Scientist: A tryptophan on one of the target's helices stands out at this site. The target is a bacterial GH26 domain-containing protein, with this sequence: MLWDIDRNQEIGTIPHPDGWKALSERLDPAEFQAIIDELNSKIDGSKIQTSSWMPGADWTGTAYQAIYEKAARFDTQLAAKLFGLMVWYTFMQRDEYWAFGRFEKDGVPIEGLTYFRVDP

The starting design is a 93-residue minibinder: GGLSPEEGEKELERYIVENLLDKAEKIAKEILLDKNKKNPEGVFSRLIKEYFPKKLSKRNARNVYRFIALYVRMKDPELGERIRRYVDRLLSQ

Predicted complex (target, then binder):
């Protein structure tokens, strides 16, 4: 579950409805599920994850390749945004409580949102 | 095997964020265990100075302070709401 710290409530919505529509309509159900499974394998057992830490630089041979080729139609910037939406959705569907924010290292923002456990 | 320079940079990012949030969790737990709940705002500020003697960046402070408020709220809603209001005032300055 994603928690909105500022509003003190659970998040039940996905931002960027056009991007979410592209993911849900352009990916086969098996491709969609493979992405979720790979993301969950990286989240399992962790207390902190940042979306930029999860994929490698090269998506070839990963489940994430379908995001680039099919959902984003080879648009690299759109692919990064759609990957972020898949991560957001994945955390929404987990049983644990996760909050999110953007952190810095040496005055430079860390790429992507950081998700962190908030349940006791 | 070994970490590429890019992988090494991301491990440093992880270490930094984990350190911030581990300290934030310790602060939240100390606020919850404080026997005198008369001035939780003062306890918060004292603990921030203790655990973060160097000033946090505005972005990192926002995340650390908001984490503490939420953690406290999930265990003690009234105390957590006081901390959240105090955090909102601090971050608005």
């Amino acid at each position: 579950m994603l928690w909105d710290i500022d509003r003190n409530q659970e998040i039940g919505t996905i931002p960027h409805p056009d991007g979410w529509k592209a993911l849900s309509e352009r990916l086969d159900p098996a491709e969609f599920q493979a992405i979720i499974d790979e993301l969950n394998s990286k989240i399992d057992g962790s207390k902190i994850q940042t979306s930029s830490w999860m994929p490698g630089a090269d998506w070839t041979g990963t489940a994430y390749q379908a995001i680039y080729e099919k959902a984003a139609r080879f648009d690299t910037q759109l692919a990064a945004k759609l990957f972020g939406l898949m991560v957001w959705y994945t955390f929404m569907q987990r049983d644990e409580y996760w909050a999110f924010g953007r952190f810095e290292k040496d005055g430079v923002p860390i790429e992507g949102l950081t998700y962190f456990r908030v349940d006791p | 095997g070994g970490l590429s320079p890019e992988e090494g940079e991301k491990e440093l990012e992880r270490y930094i964020v984990e350190n911030l949030l581990d300290k934030a969790e310790k602060i939240a737990k100390e606020i919850l265990l404080d026997k005198n709940k008369k001035n939780p705002e003062g306890v918060f500020s004292r603990l921030i100075k203790e655990y973060f003697p160097k000033k946090l960046s505005k972005r990192n402070a926002r995340n650390v302070y908001r984490f503490i408020a939420l953690y406290v709220r999930m265990k003690d809603p009234e105390l957590g709401e006081r901390i959240r209001r105090y955090v909102d005032r601090l971050l608005s300055q």

How do they meet?

Colleague: The binder's first helix runs past that tryptophan, the target's Trp53, and its Ile48, Phe103 and Lys105. The third helix covers the target's Gly101 to Glu104, Phe116, Val118 and N-terminal residues. All structures and outcomes here are computed, so experiments might show different effects on binding.

Scientist: The first step is D22P/N60D. The binder's Asp22, in helix 1, grazes the target's Lys47, while Asn60, in helix 3, rests against the target's Glu104 and hydrogen-bonds to its backbone. What happens?

Colleague: It ranks far lower, and no reliable bound arrangement emerges. Proline may disrupt the helix, and aspartate may be repelled by Glu104, but the pair leaves the cause open. The starting design remains the baseline, the best so far, on which each step is made.

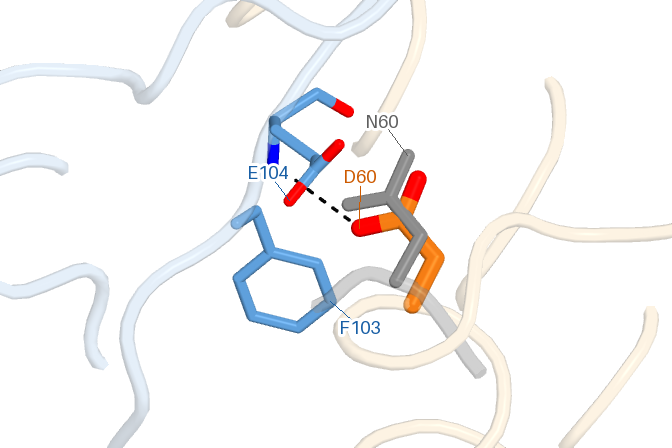
N60D beside the target's Phe103 and Glu104, with the old side chain gray, the new one orange and target residues blue. Here and below, any dashes link polar atoms that lie close in one sampled model; a bond that most other predictions lack is treated as absent in the text.

Scientist: What about E9S? The binder's Glu9, early in helix 1, lies against the target's Lys105 and forms a salt bridge with it.

Colleague: That is predicted to be tolerated, with no gain to keep. Serine hardly reaches Lys105, so the bridge probably contributes little, as is common for charge pairs exposed to water.

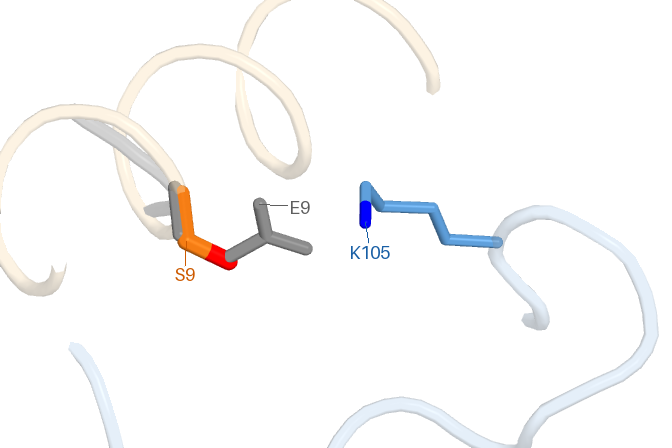
E9S near the target's Lys105.

Scientist: And D22Q, at the binder aspartate that skims the target's Lys47?

Colleague: It ranks about level, and the baseline stands. Glutamine makes no lasting target contact, which suggests this position needs no negative charge.

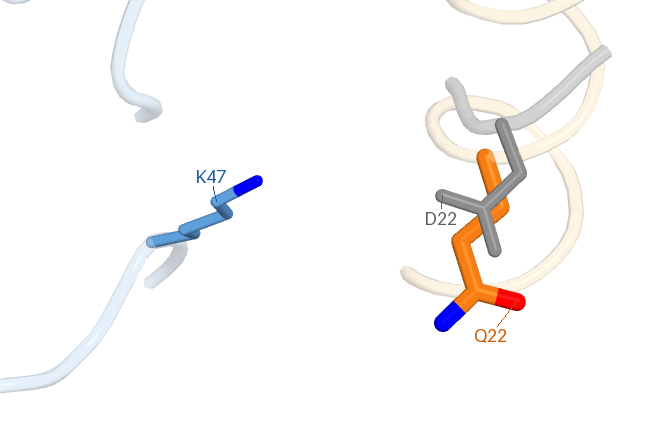
D22Q near the target's Lys47.

Scientist: The binder's Lys10 leans on the target's Trp53 and hydrogen-bonds to the backbone of its Ser52. How does K10R fare?

Colleague: Expected binding is essentially unchanged, so lysine stays. Arginine still covers Trp53 but loses the hydrogen bond. Either long, positive side chain seems able to lie against the ring.

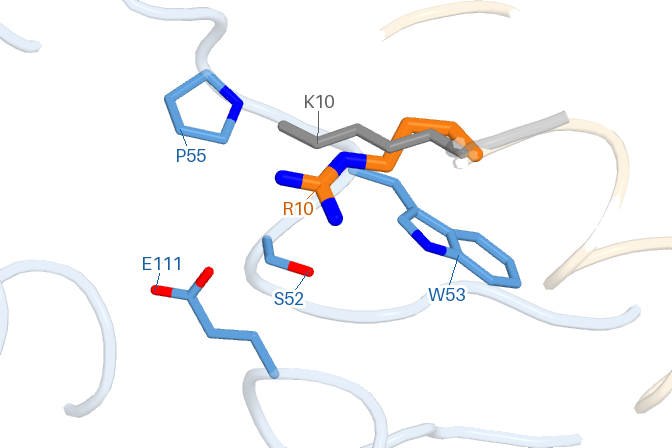
K10R with the target's Ser52 and Trp53.

Scientist: Next is E13M/L20F, both in helix 1. Glu13 hydrogen-bonds to the target's Trp53 and contacts both it and Ile110. Leu20 sits against the target's Phe103.

Colleague: This is expected to be a weaker binder and is set aside. Met13 touches the target's Trp53, Lys105 and Ile110, but without the hydrogen bond, and Phe20 still meets Phe103. The binder's Lys10 and Val17 also lose contacts. The missing bond or the bulkier residue at 20 could be responsible.

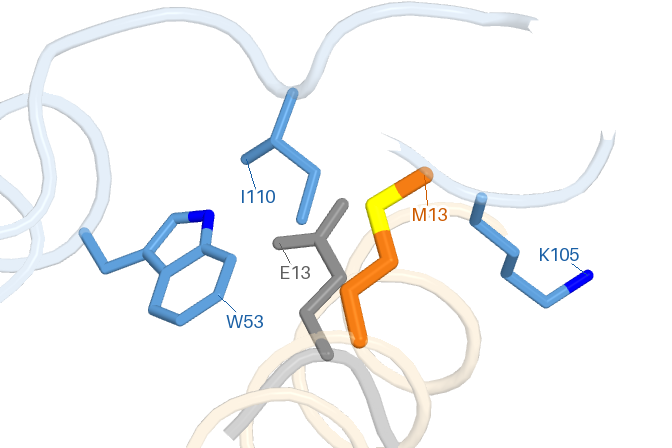
E13M among the target's Trp53, Lys105 and Ile110.

Scientist: Then L20W/N63D? Besides Leu20 on the target's Phe103, this involves Asn63 in helix 3, which touches the target's Gly101 and Phe103 and hydrogen-bonds to the Arg102 backbone.

Colleague: The pair is predicted to be severely damaging, and it is dropped. Both new residues keep the old contacts, so those don't explain the fall, although the binder's Glu9 and Lys10 lose polar links. Tryptophan might crowd the helix, or aspartate might bury a charge beside Phe103.

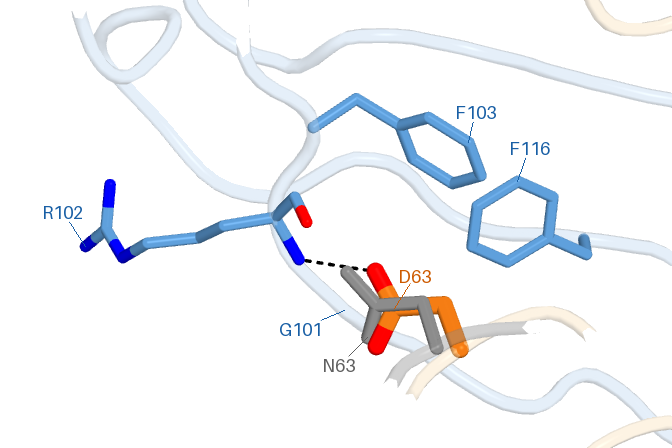
N63D with the target's Gly101, Arg102 and Phe103.

Scientist: How about E13I/I16L? The binder's Glu13 has its hydrogen bond to the target's Trp53 and its contact with Ile110, and Ile16 lies against the target's Lys105.

Colleague: It ranks lower, leaving the baseline in place. Ile13 touches the target's Trp53, Lys105 and Ile110, and Leu16 still meets Lys105. As with methionine, the hydrogen bond to the tryptophan is gone. That hints at a need for a polar partner there, though both substitutions at 13 come with another change.

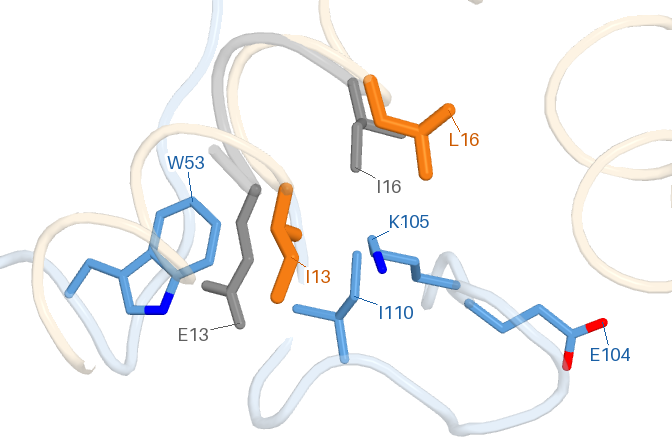
E13I/I16L with the target's Trp53, Lys105 and Ile110.

Scientist: The binder's Glu25, further along helix 1, forms a salt bridge with the target's Lys47. What does E25M do?

Colleague: It is predicted to be neutral and isn't kept. Methionine finds no steady partner on the target, so this bridge also looks dispensable.

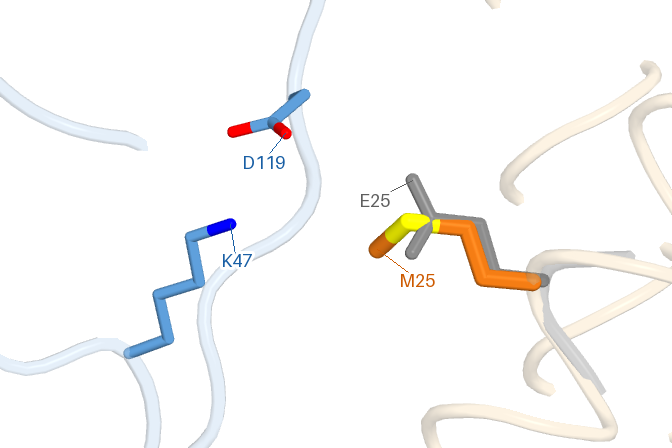
E25M near the target's Lys47 and Asp119.

Scientist: Now V17I/R73F. Val17, in helix 1, contacts the target's Ile48 and Phe103. Arg73, in helix 3, lies against the target's Trp3 and Asn8.

Colleague: This is expected to be a stronger binder, and it becomes the baseline. Ile17 keeps valine's partners and also reaches the target's Trp53, Ile110 and Thr114. Phe73 touches only Asn8, while the binder's Tyr71 picks up the target's Val118. Isoleucine may fill a largely nonpolar hollow better, or phenylalanine may suit its surroundings better. The pair can't tell us which.

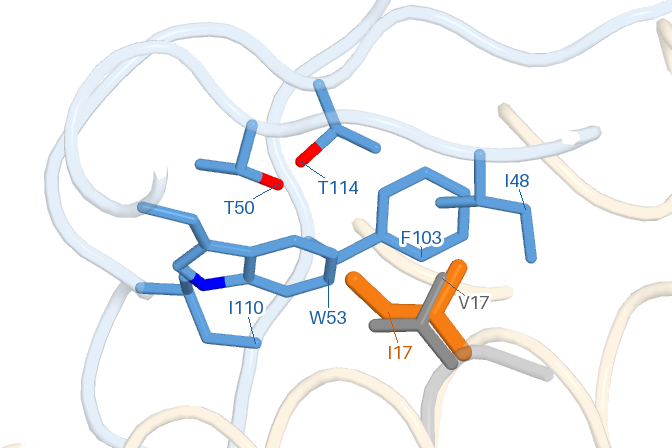
V17I among the target's Ile48, Trp53, Phe103, Ile110 and Thr114.

Scientist: On this baseline, the binder's Glu9 still has a salt bridge to the target's Lys105. Does E9S matter now?

Colleague: The ranking hardly moves, and Glu9 stays. Serine again only brushes the lysine, supporting the idea that this bridge is optional.

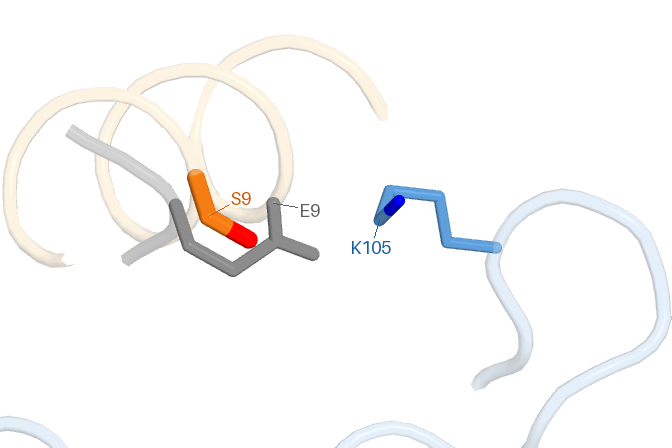
E9S beside the target's Lys105.

Scientist: What of E25K/F73R? The binder's Glu25 now only grazes the target's Lys47, and Phe73 rests on the target's Asn8.

Colleague: That is predicted to be damaging, so neither is kept. Lys25 puts a positive charge close to Lys47, while Arg73 hydrogen-bonds to Asn8. Repulsion would fit with uncharged methionine being tolerated at 25, but giving up Phe73 could also cost something.

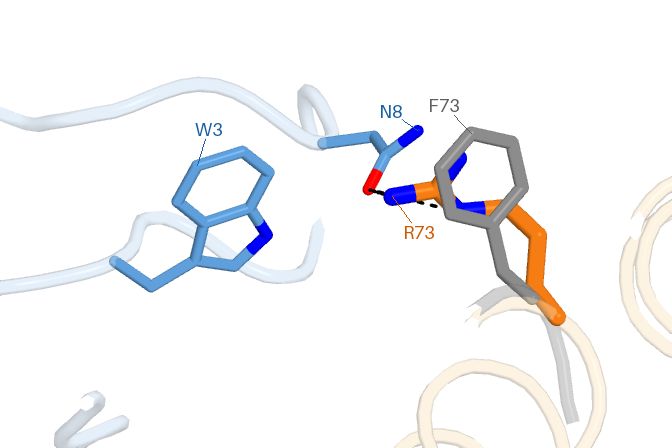
F73R with the target's Trp3 and Asn8.

Scientist: The binder's Arg14, in helix 1, contacts the target's Trp53 and hydrogen-bonds to its Ile48 backbone. What follows from R14Y?

Colleague: It ranks much the same, and the baseline holds. Tyrosine makes no persistent target contact, and the binder's Lys10 loses its bond to the target's Ser52. Those interactions apparently add little.

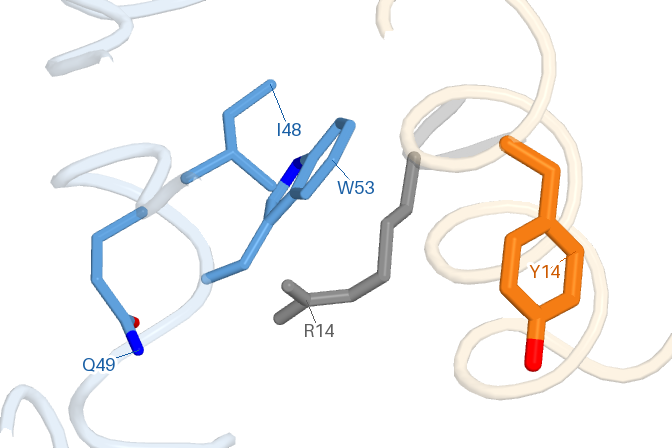
R14Y near the target's Ile48, Gln49 and Trp53.

Scientist: And R14S, which puts a small residue in place of that arginine's contacts with the target's Trp53 and Ile48?

Colleague: It too is predicted to be tolerated, without displacing the baseline. Serine has no steady target contact. The binder's Lys10 leaves Trp53, while its Glu9 and Leu12 now touch the ring. The start of helix 1 may have another, comparable way to sit.

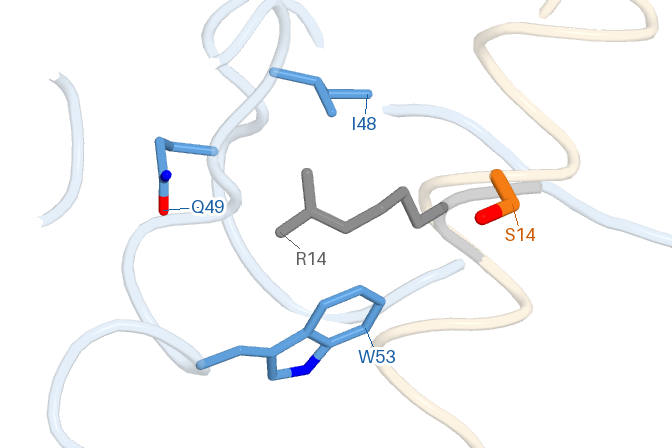
R14S near the target's Ile48, Gln49 and Trp53.

Scientist: The binder's Ile17 touches the target's Ile48, Trp53, Phe103, Ile110 and Thr114. What happens with I17K?

Colleague: Expected binding stays about the same, and isoleucine is retained. Lysine barely meets Ile48, and the binder's Glu9 and Leu12 again move onto Trp53, which may compensate. Isoleucine's broad contact is therefore not essential in these predictions, a reason not to credit it alone for the earlier gain.

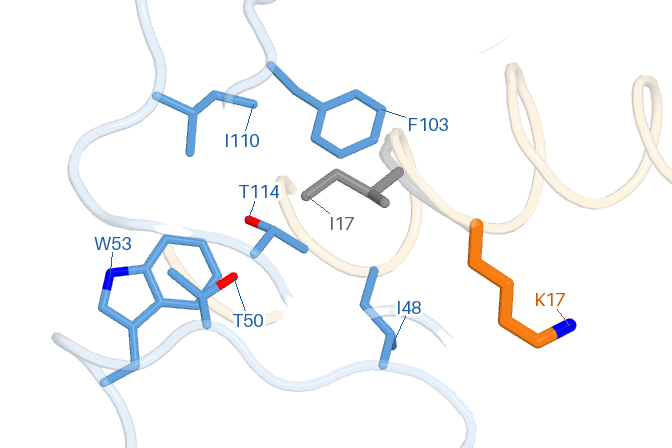
I17K among the target's Ile48, Trp53, Phe103, Ile110 and Thr114.

Scientist: In helix 3, the binder's Phe67 lies against the target's Phe116 and Val118. How does F67A come out?

Colleague: It is predicted to be advantageous and becomes the new baseline. Alanine keeps contact with Phe116 but not Val118. The binder's Tyr71 now reaches Phe116, its Lys75 hydrogen-bonds to the target's Pro120 backbone, and its Glu25 regains the bridge to Lys47, though a few contacts elsewhere are lost. Removing the ring probably lets helix 3 settle better against the target's strand.

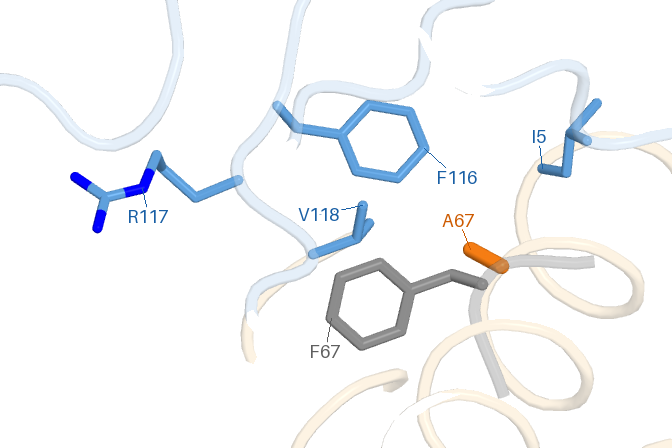
F67A with the target's Phe116 and Val118.

Scientist: What about N63T? The binder's Asn63 hydrogen-bonds to the target's Arg102 backbone and touches Phe103.

Colleague: It ranks alongside the baseline and isn't adopted. Threonine keeps both interactions and adds contact with the target's Gly101. A small, uncharged polar residue seems sufficient here.

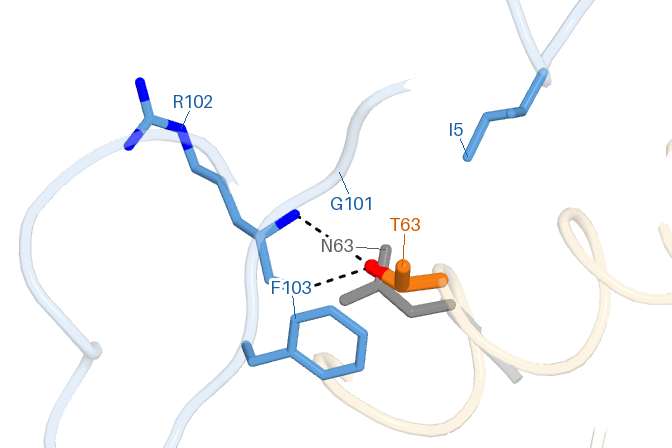
N63T with the target's Gly101, Arg102 and Phe103.

Scientist: Then R14E/S57G. The binder's Arg14 now just rests on the target's Trp53. Ser57, in the loop before helix 3, touches and hydrogen-bonds to the target's Glu104.

Colleague: This is expected to be a weaker binder, so the baseline is unchanged. Glu14 has no steady target contact, Gly57 scarcely touches Glu104, and the binder's Glu13 loses its hydrogen bond to Trp53. Since tyrosine and serine are tolerated at 14, losing arginine is unlikely to be the whole cause. The new negative charge, or glycine's flexibility and missing hydroxyl, could be to blame.

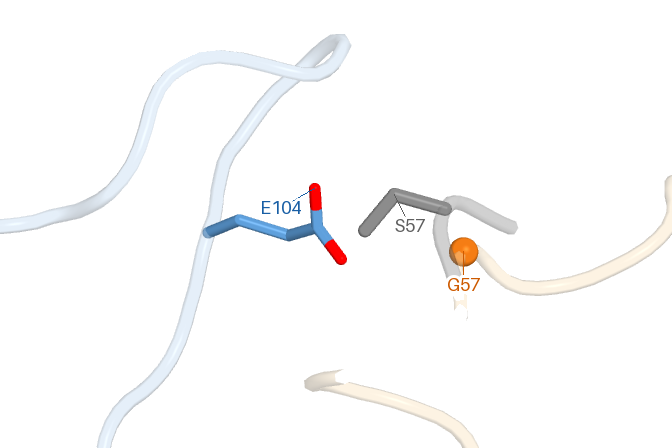
S57G beside the target's Glu104.

Scientist: Which design is best overall?

Colleague: The one carrying V17I/F67A/R73F, which ranks far higher than the start and has a confidently predicted interface. Its sequence is: GGLSPEEGEKELERYIIENLLDKAEKIAKEILLDKNKKNPEGVFSRLIKEYFPKKLSKRNARNVYRAIALYVFMKDPELGERIRRYVDRLLSQ

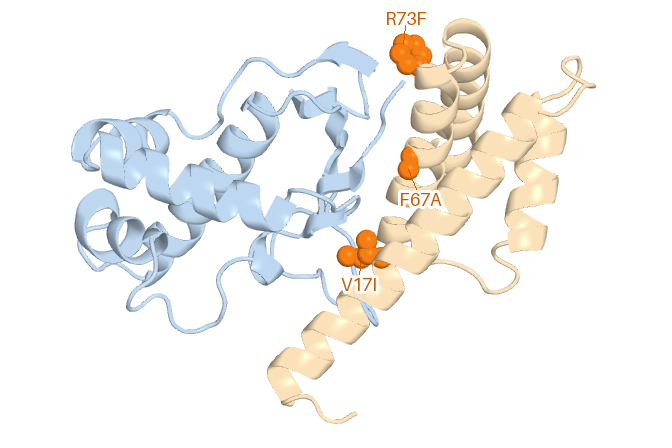
The whole final complex, with the target pale blue, the binder pale orange and side chains that differ from the start as orange spheres.

Scientist: So what does this target want from a binder?

Colleague: The predictions favor a nonpolar center with well-placed polar partners around it. On helix 1, Ile17, Leu20 and Leu21 cover the target's Phe103, and Glu13 hydrogen-bonds to its Trp53. On helix 3, Leu70, Tyr71 and Met74 cover the target's Val118 and nearby residues. The clearest single lesson is a small side chain at binder position 67, facing the target's Phe116. Ile17 and Phe73 are favored as a pair, though 17 also accepts lysine.

Along the target's Arg102 to Glu104 loop, the predictions favor uncharged hydrogen-bonding residues on the binder: Ser57, Asn60, and asparagine or threonine at 63. Binder positions 9, 10, 14, 22 and 25 allow some variation, and the salt bridges to the target's Lys47 and Lys105 appear optional.

The binder changes to avoid are proline at 22, nonpolar residues at 13, aromatic rings at 20, acids at 14, 60 or 63, lysine at 25 and glycine at 57. Each appears only in a pair that ranks lower, so its individual cost remains uncertain.